User: What chemical problem does this site on the DUF3558 domain-containing protein from an unclassified Rhodococcus pose?

Expert: It mixes oily and aromatic side chains with charged ones, so a binder must cover the former without stranding the latter away from water. Every structure and outcome here is computed, and none is measured.

User: These are the sequences, with a 66-residue minibinder as the first parent.

Target: MSVTRWWVAGLVGVLASVAGCGGATEGAPIAESSTSSVVATPVADEPWDPCTIPDSAVEAAGLDVESKSTNLFGDAPLSTEWKTCIWTDPDPGSWYFLGVFSGFHTLNDLQSNDRFGQFTKVDELGGYEFLRADRPSGRSCGFALEVEQGLVYFVLDTMGSEEPQGDPCVEIMRIAGSLHSSLPPAAS

Starting binder: QISAAQEEELRAIKEQIKRLKKEIEENGLEDNPEAKEALKKLEIKYEVLLNAYSLPSDEEEERQQQ

Round 1 mutates the binder: L to M at position 39 and V to K at 48, both in helix 2, and E to G at 60 in helix 3. The parent has no reliable pose, so their contacts are unknown. Is this variant predicted to bind more tightly?

Expert: No, less tightly, and the parent stays. Glycine can weaken a helix and lysine is costly to bury, but without a dependable pose these are only possibilities.

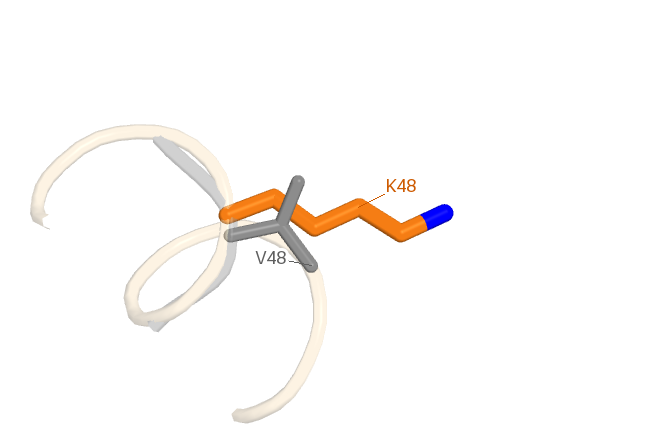
V to K at 48, with the old binder overlaid on the new pose and no target residue near enough to draw; close-ups show old side chains gray, new ones orange and target residues blue. Here and below, any dashes link polar atoms that lie close in one sampled model; the discussion ignores those that don't recur across predictions.

User: Round 2 changes L to N at 49 and S to N at 54 in helix 2, plus P to K at 56 and S to F at 57 in the following loop. Is it worth pursuing?

Expert: Not for binding, which is predicted to be about unchanged. The placement remains uncertain, and the parent stays.

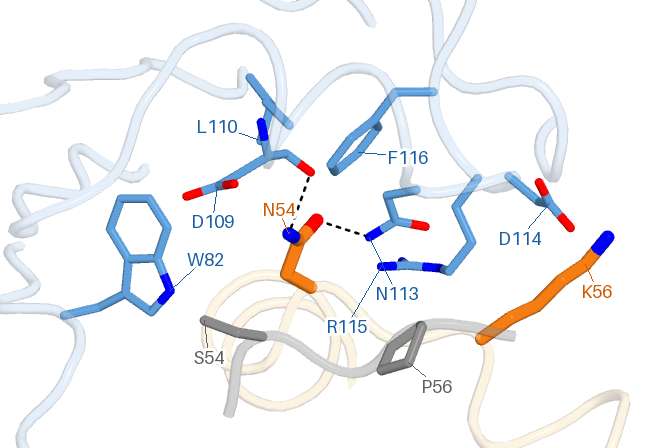
S to N at 54 and P to K at 56, with target residues including W82, D109 and R115.

User: Round 3 has Q to L at 1 and S to P at 57, both in loops, and E to V at 43 in helix 2. Does it give better predicted affinity?

Expert: No, poorer, so it is dropped. Valine suits helices less well than glutamate and has no polar tip, though no reliable contacts identify the cause.

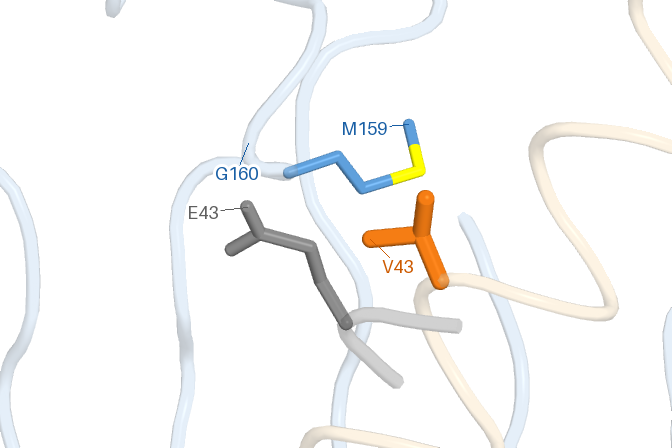
E to V at 43, with target M159 and G160.

User: Round 4 is N to Q at 27, in helix 1. Is that a help, a hindrance or neither?

Expert: Neither, in the prediction. The amide gains one carbon of reach, the pose stays unresolved, and N27 remains.

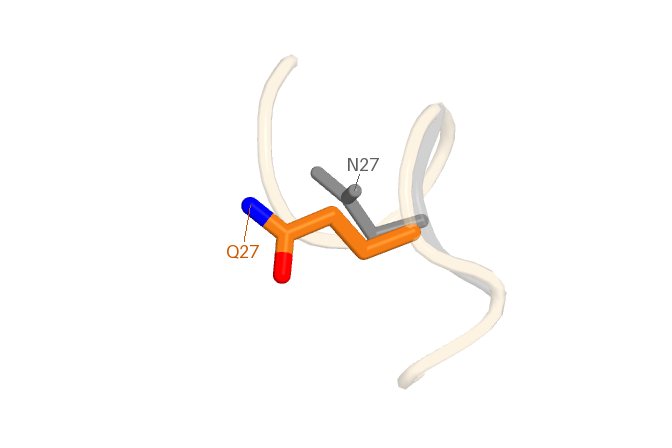
N to Q at 27, with the old binder overlaid on the new pose and no target residue near enough to draw.

User: Round 5 makes K to I at 40 and I to Y at 44 in helix 2, and L to Y at loop position 55. Should this set be avoided?

Expert: Yes, predicted binding drops. It removes a charge and adds bulky rings, but no trustworthy pose shows which matters.

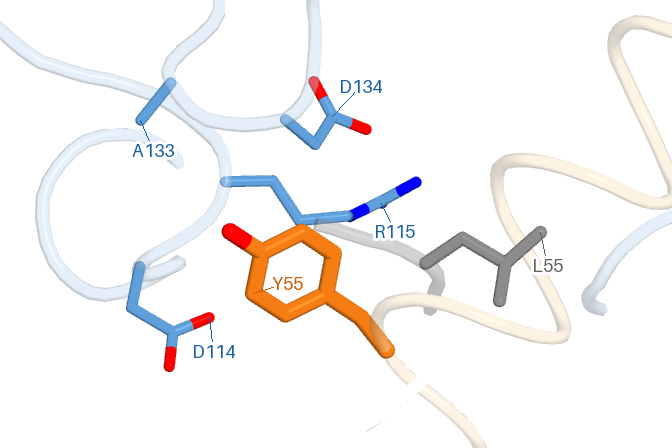
L to Y at 55, with the old binder overlaid on the new pose, near target D114, R115, A133 and D134.

User: Comment on whether round 6, E to Q at 47 in helix 2, favours or disfavours binding.

Expert: It is predicted to do neither. Removing the charge while keeping the shape leaves the docking uncertain, and E47 stays.

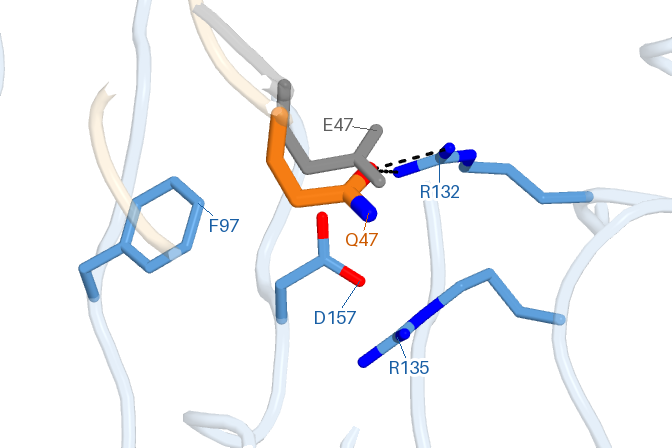
E to Q at 47, with target F97, R132, R135 and D157.

User: Round 7 combines Q to G at 6, E to M at 47 and Q to Y at 64, one in each helix. Does it bind more tightly in the model?

Expert: No, about as tightly, and still without a settled pose. The starting design remains the parent.

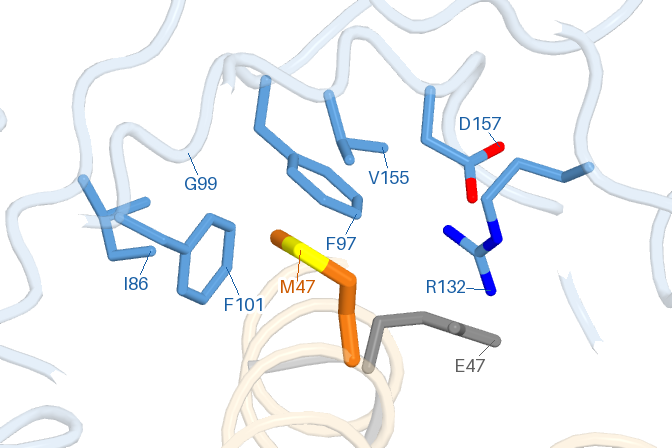
E to M at 47, with target residues including F97, F101 and R132.

User: Round 8 is V to T at 48 in helix 2, where the valine has no established contacts. Is it worth pursuing?

Expert: Yes, it is predicted to bind far better and becomes the parent. A confident pose appears, with T48 nestled against target L72, I86 and F101. Threonine keeps valine's branched shape, swapping a methyl for a hydroxyl. A compact residue plausibly fits this oily patch better than round 1's lysine, but the contacts don't explain the advantage over valine.

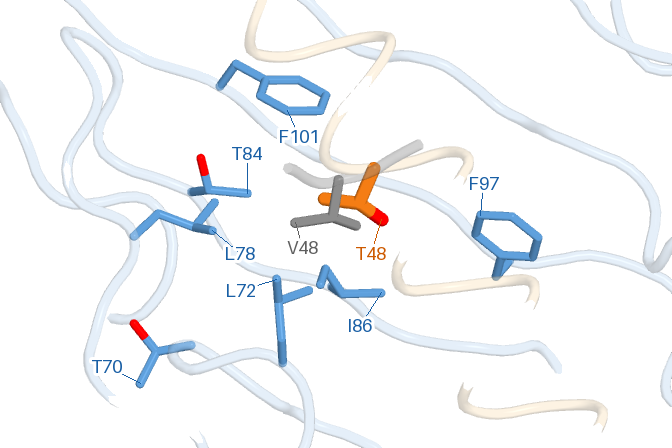
V to T at 48, with target residues including L72, I86 and F101.

User: Round 9 changes I to F at 2, E to K at 37, A to M at 52 and L to V at 55. In the parent, I2 grazes target R115 and E37 has no steady partner. A52 rests on target F101 with a backbone hydrogen bond to W82, while L55 lies against target W82, H105 and D109. Is predicted affinity better?

Expert: Yes, better, and all four carry forward. The pose shifts: F2 leans on target R115, M52 spans L78, S79, W82 and F101, and V55 meets W82, D109, L110 and Y153. K37 has no steady partner either. Binder K40 gains a salt bridge to target E162 and binder E43 engages G160 and S161, while binder L49 leaves L72 and L50 loosens from R115. Methionine probably fills space that alanine left empty, but no mutation is isolated.

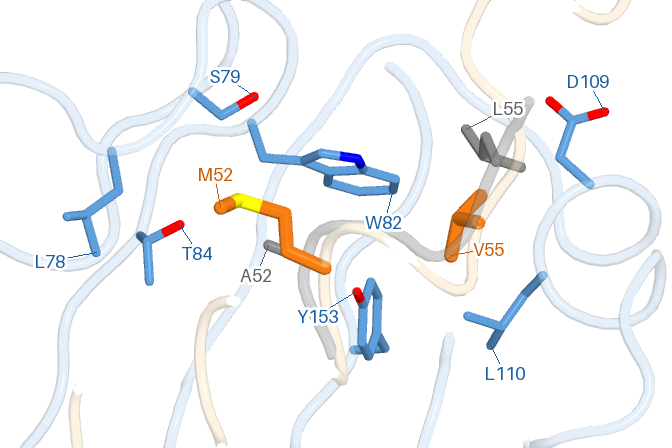
L to V at 55 and A to M at 52, with target residues including L78, W82 and Y153.

User: Round 10 is A to S at 12, a helix 1 position with no steady target contact. What is the verdict?

Expert: Neither help nor hindrance is predicted. Serine also stays clear of the target, which likely explains it. A12 remains.

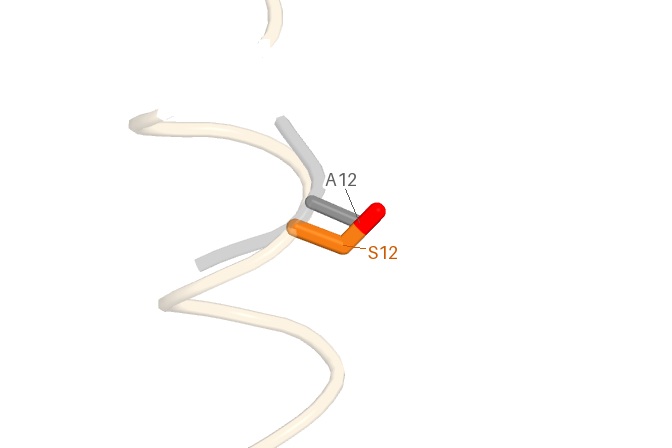
A to S at 12, with no target residue near enough to draw.

User: Round 11 is L to V at 50 in helix 2. The leucine only brushes target R115, R132, D134 and R135. Should it be avoided?

Expert: Not necessarily; it is predicted to be neutral, and the parent stays. Valine skims the same residues except R135, against which binder E47 now settles. Neither oily side chain seems to gain much from this charged patch.

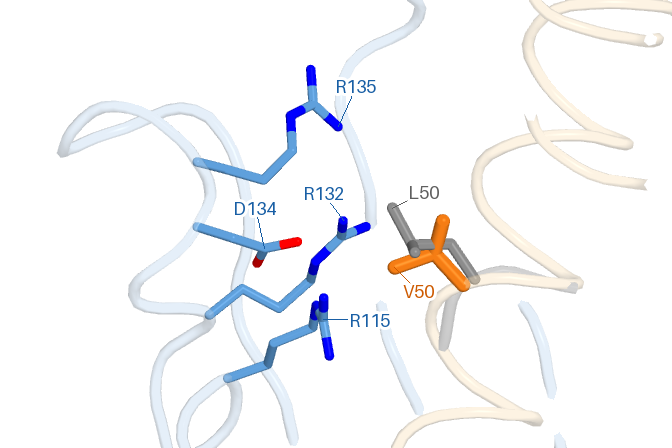
L to V at 50, with target R115, R132, D134 and R135.

User: Round 12 is L to F at its neighbour, 49, which sits against target L78. Does that favour or disfavour binding?

Expert: It disfavours predicted binding, so leucine stays. The ring lies on target F73 instead and the pose moves, separating binder K41 from F73, I44 from I86 and M52 from L78. The larger, rigid side chain probably displaces the helix.

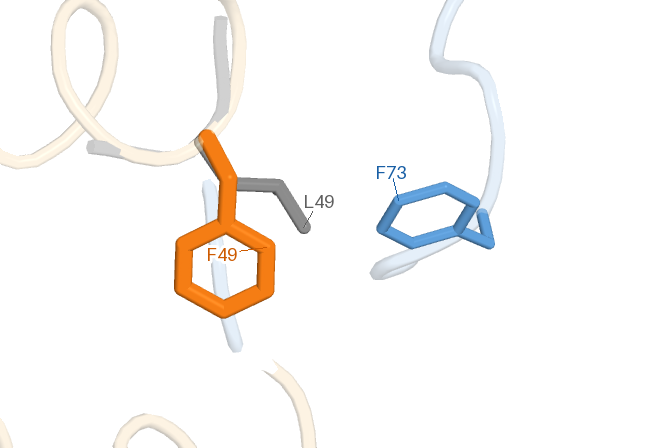
L to F at 49, with the old binder overlaid on the new pose, beside target F73.

User: Round 13 makes K to H at 40, K to Q at 45 and L to V at 50, all in helix 2. K40 touches target M159 and forms a salt bridge with E162, K45 lies on target F73, and L50 skims the charged patch. Is tighter binding predicted?

Expert: Yes, tighter, and this is the new parent. H40 contacts target M159 and E162, hydrogen bonding to the latter. Q45 lies against L72 and F73 and hydrogen bonds to the L72 backbone, while V50 remains marginal. Binder E43 gains M159 and E47 gains R135, though K41 loses F73. Since valine at 50 was neutral alone, the gain likely comes from 40, 45 or both, perhaps through closer packing and well-aimed hydrogen bonds.

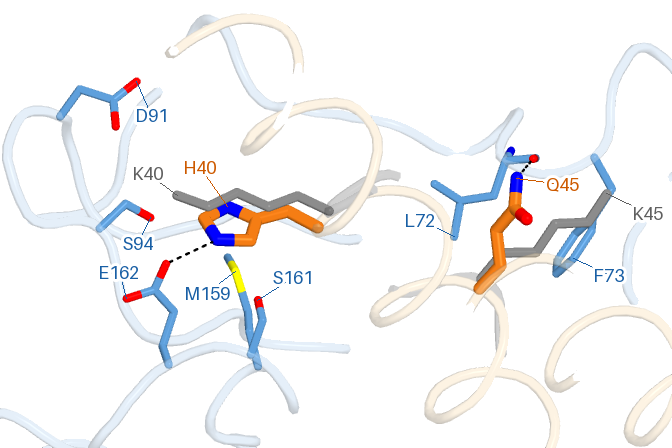
K to H at 40 and K to Q at 45, with target residues including L72, F73, M159 and E162.

User: Round 14 changes F to P at 2, E to D at 43 and Q to R at 45. F2 leans on target R115, E43 packs along target M159 to S161 with hydrogen bonds to G160 and S161, and Q45 holds target L72 and F73. Is it worth pursuing?

Expert: No, it is predicted to bind worse. P2 hardly reaches R115, and the shorter D43 keeps the hydrogen bonds but loses packing against S161. R45 touches only L72, without the backbone bond. Binder K41 and V50 gain contacts, but V55 loses target Y153. Several small losses may add up.

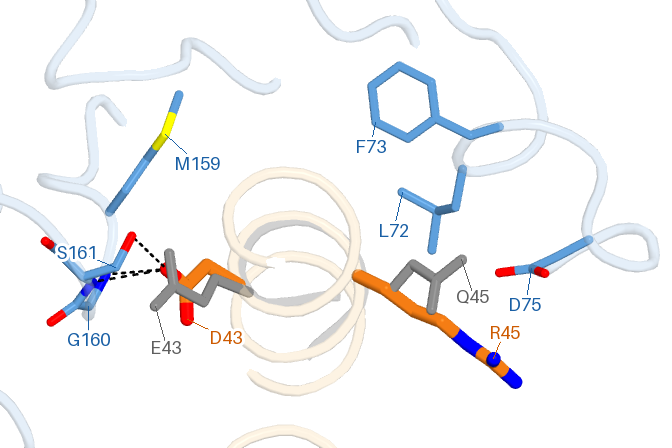
E to D at 43 and Q to R at 45, with target residues including L72, F73, G160 and S161.

User: Round 15 is P to V at loop position 56, which only grazes target H105 and S112. Does predicted affinity improve?

Expert: No, it is about equal, and proline stays. Valine grazes H105 and D109. Binder T48 gains target F73 and V55 gains F116, while M52 loses L78 and D58 leaves E81, shedding both a hydrogen bond and a repulsion. These changes may cancel.

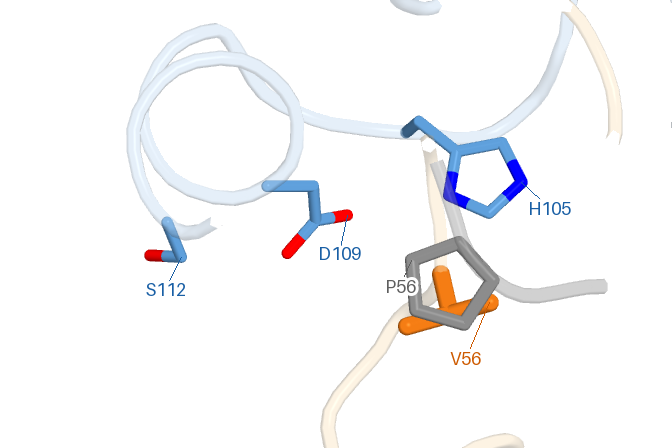
P to V at 56, with target H105, D109 and S112.

User: Round 16 has M to F at 52, P to N at 56 and D to H at 58. M52 spans target L78, S79, W82 and F101, and P56 is peripheral. D58, in helix 3, has a backbone hydrogen bond to target E81 despite their like charges. Help, hindrance or neither?

Expert: A predicted hindrance, so it is dropped. F52 keeps methionine's partners, N56 touches the target only lightly, and H58 has no steady contact. Binder N51 also loses target F116. A rigid ring may fit less comfortably than methionine, but the lost bond at 58 could also matter.

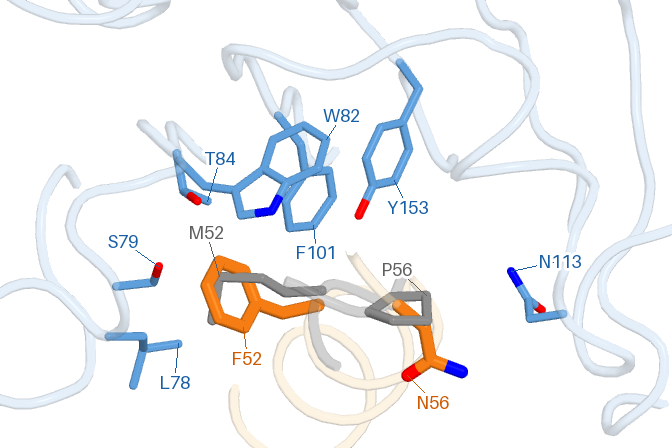
M to F at 52 and P to N at 56, with target residues including L78, W82, F101 and N113.

User: Round 17 changes F to M at 2, K to F at 36 and S to H at 57. F2 leans on target R115, K36 in helix 2 forms a salt bridge with target E162, and S57 brushes target E81. Should it be avoided?

Expert: Yes, modelled binding drops. M2 and F36 make only glancing contact with those partners. H57 settles against E81 and binder H40 bonds to S161, but binder I44, N51 and V55 lose I86, F116 and D109 respectively. Giving up the salt bridge and the ring beside arginine plausibly contributes.

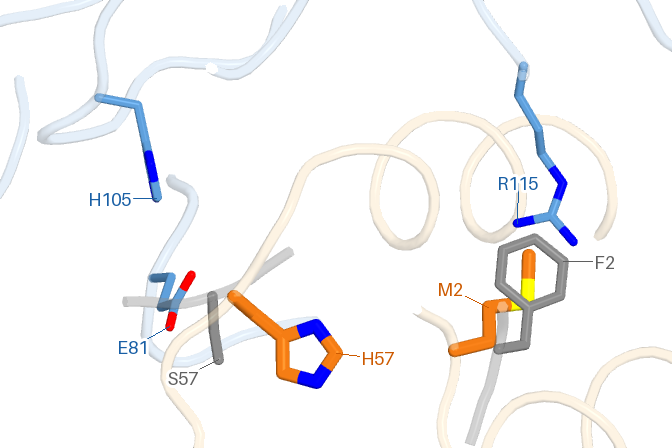
S to H at 57 and F to M at 2, with target E81, H105 and R115.

User: Round 18 is N to D at 32, a loop position with no steady target contact. Does it favour or disfavour binding?

Expert: Neither, by prediction. The added charge finds no target partner, which probably explains it, and N32 stays.

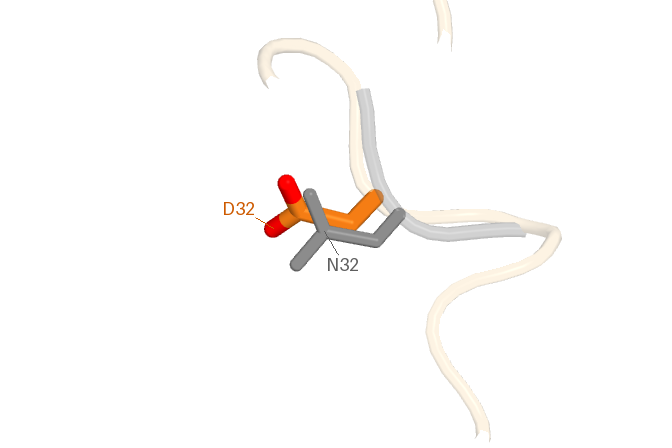
N to D at 32, with no target residue near enough to draw.

User: Which design comes out best overall?

Expert: The round 13 design, which carries the mutations of rounds 8, 9 and 13. It has a confident interface and is predicted to bind far better than the start.

Final binder: QFSAAQEEELRAIKEQIKRLKKEIEENGLEDNPEAKKALHKLEIQYETLVNMYSVPSDEEEERQQQ

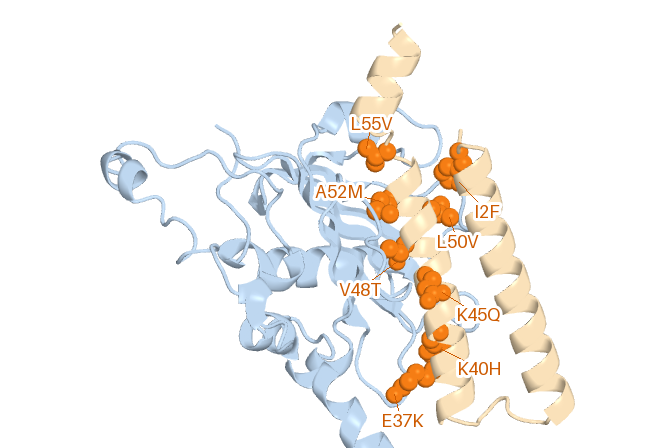
The final complex, with the target pale blue, the binder pale orange and side chains that differ from the start as orange spheres.

User: What does this target want from a binder?

Expert: The predictions favour an interface carried by helix 2. At its centre, compact T48, the clearest single gain, joins I44 on target L72 and I86. Leucine at 49, flexible methionine at 52 and valine at 55 cover the oily surface around target L78, W82, F101 and Y153.

Around that, they favour matched polar groups. Binder K36 and H40 engage target E162, E43 bonds to G160 and S161, and Q45 bonds to the L72 backbone. Binder E47 pairs with R132, N51 bonds to R132, Y153 and D157, and S54 bonds to N113, while F2 offers a ring to R115. Many of these are never varied alone in a confident pose.

Phenylalanine at 49 is best avoided. With less certainty, because the mutations came in groups, so are lysine at 48, a ring at 52, a shorter acid at 43, arginine at 45, and losing K36 or F2. The substitutions tried alone at 12, 32, 50 and 56 make little predicted difference.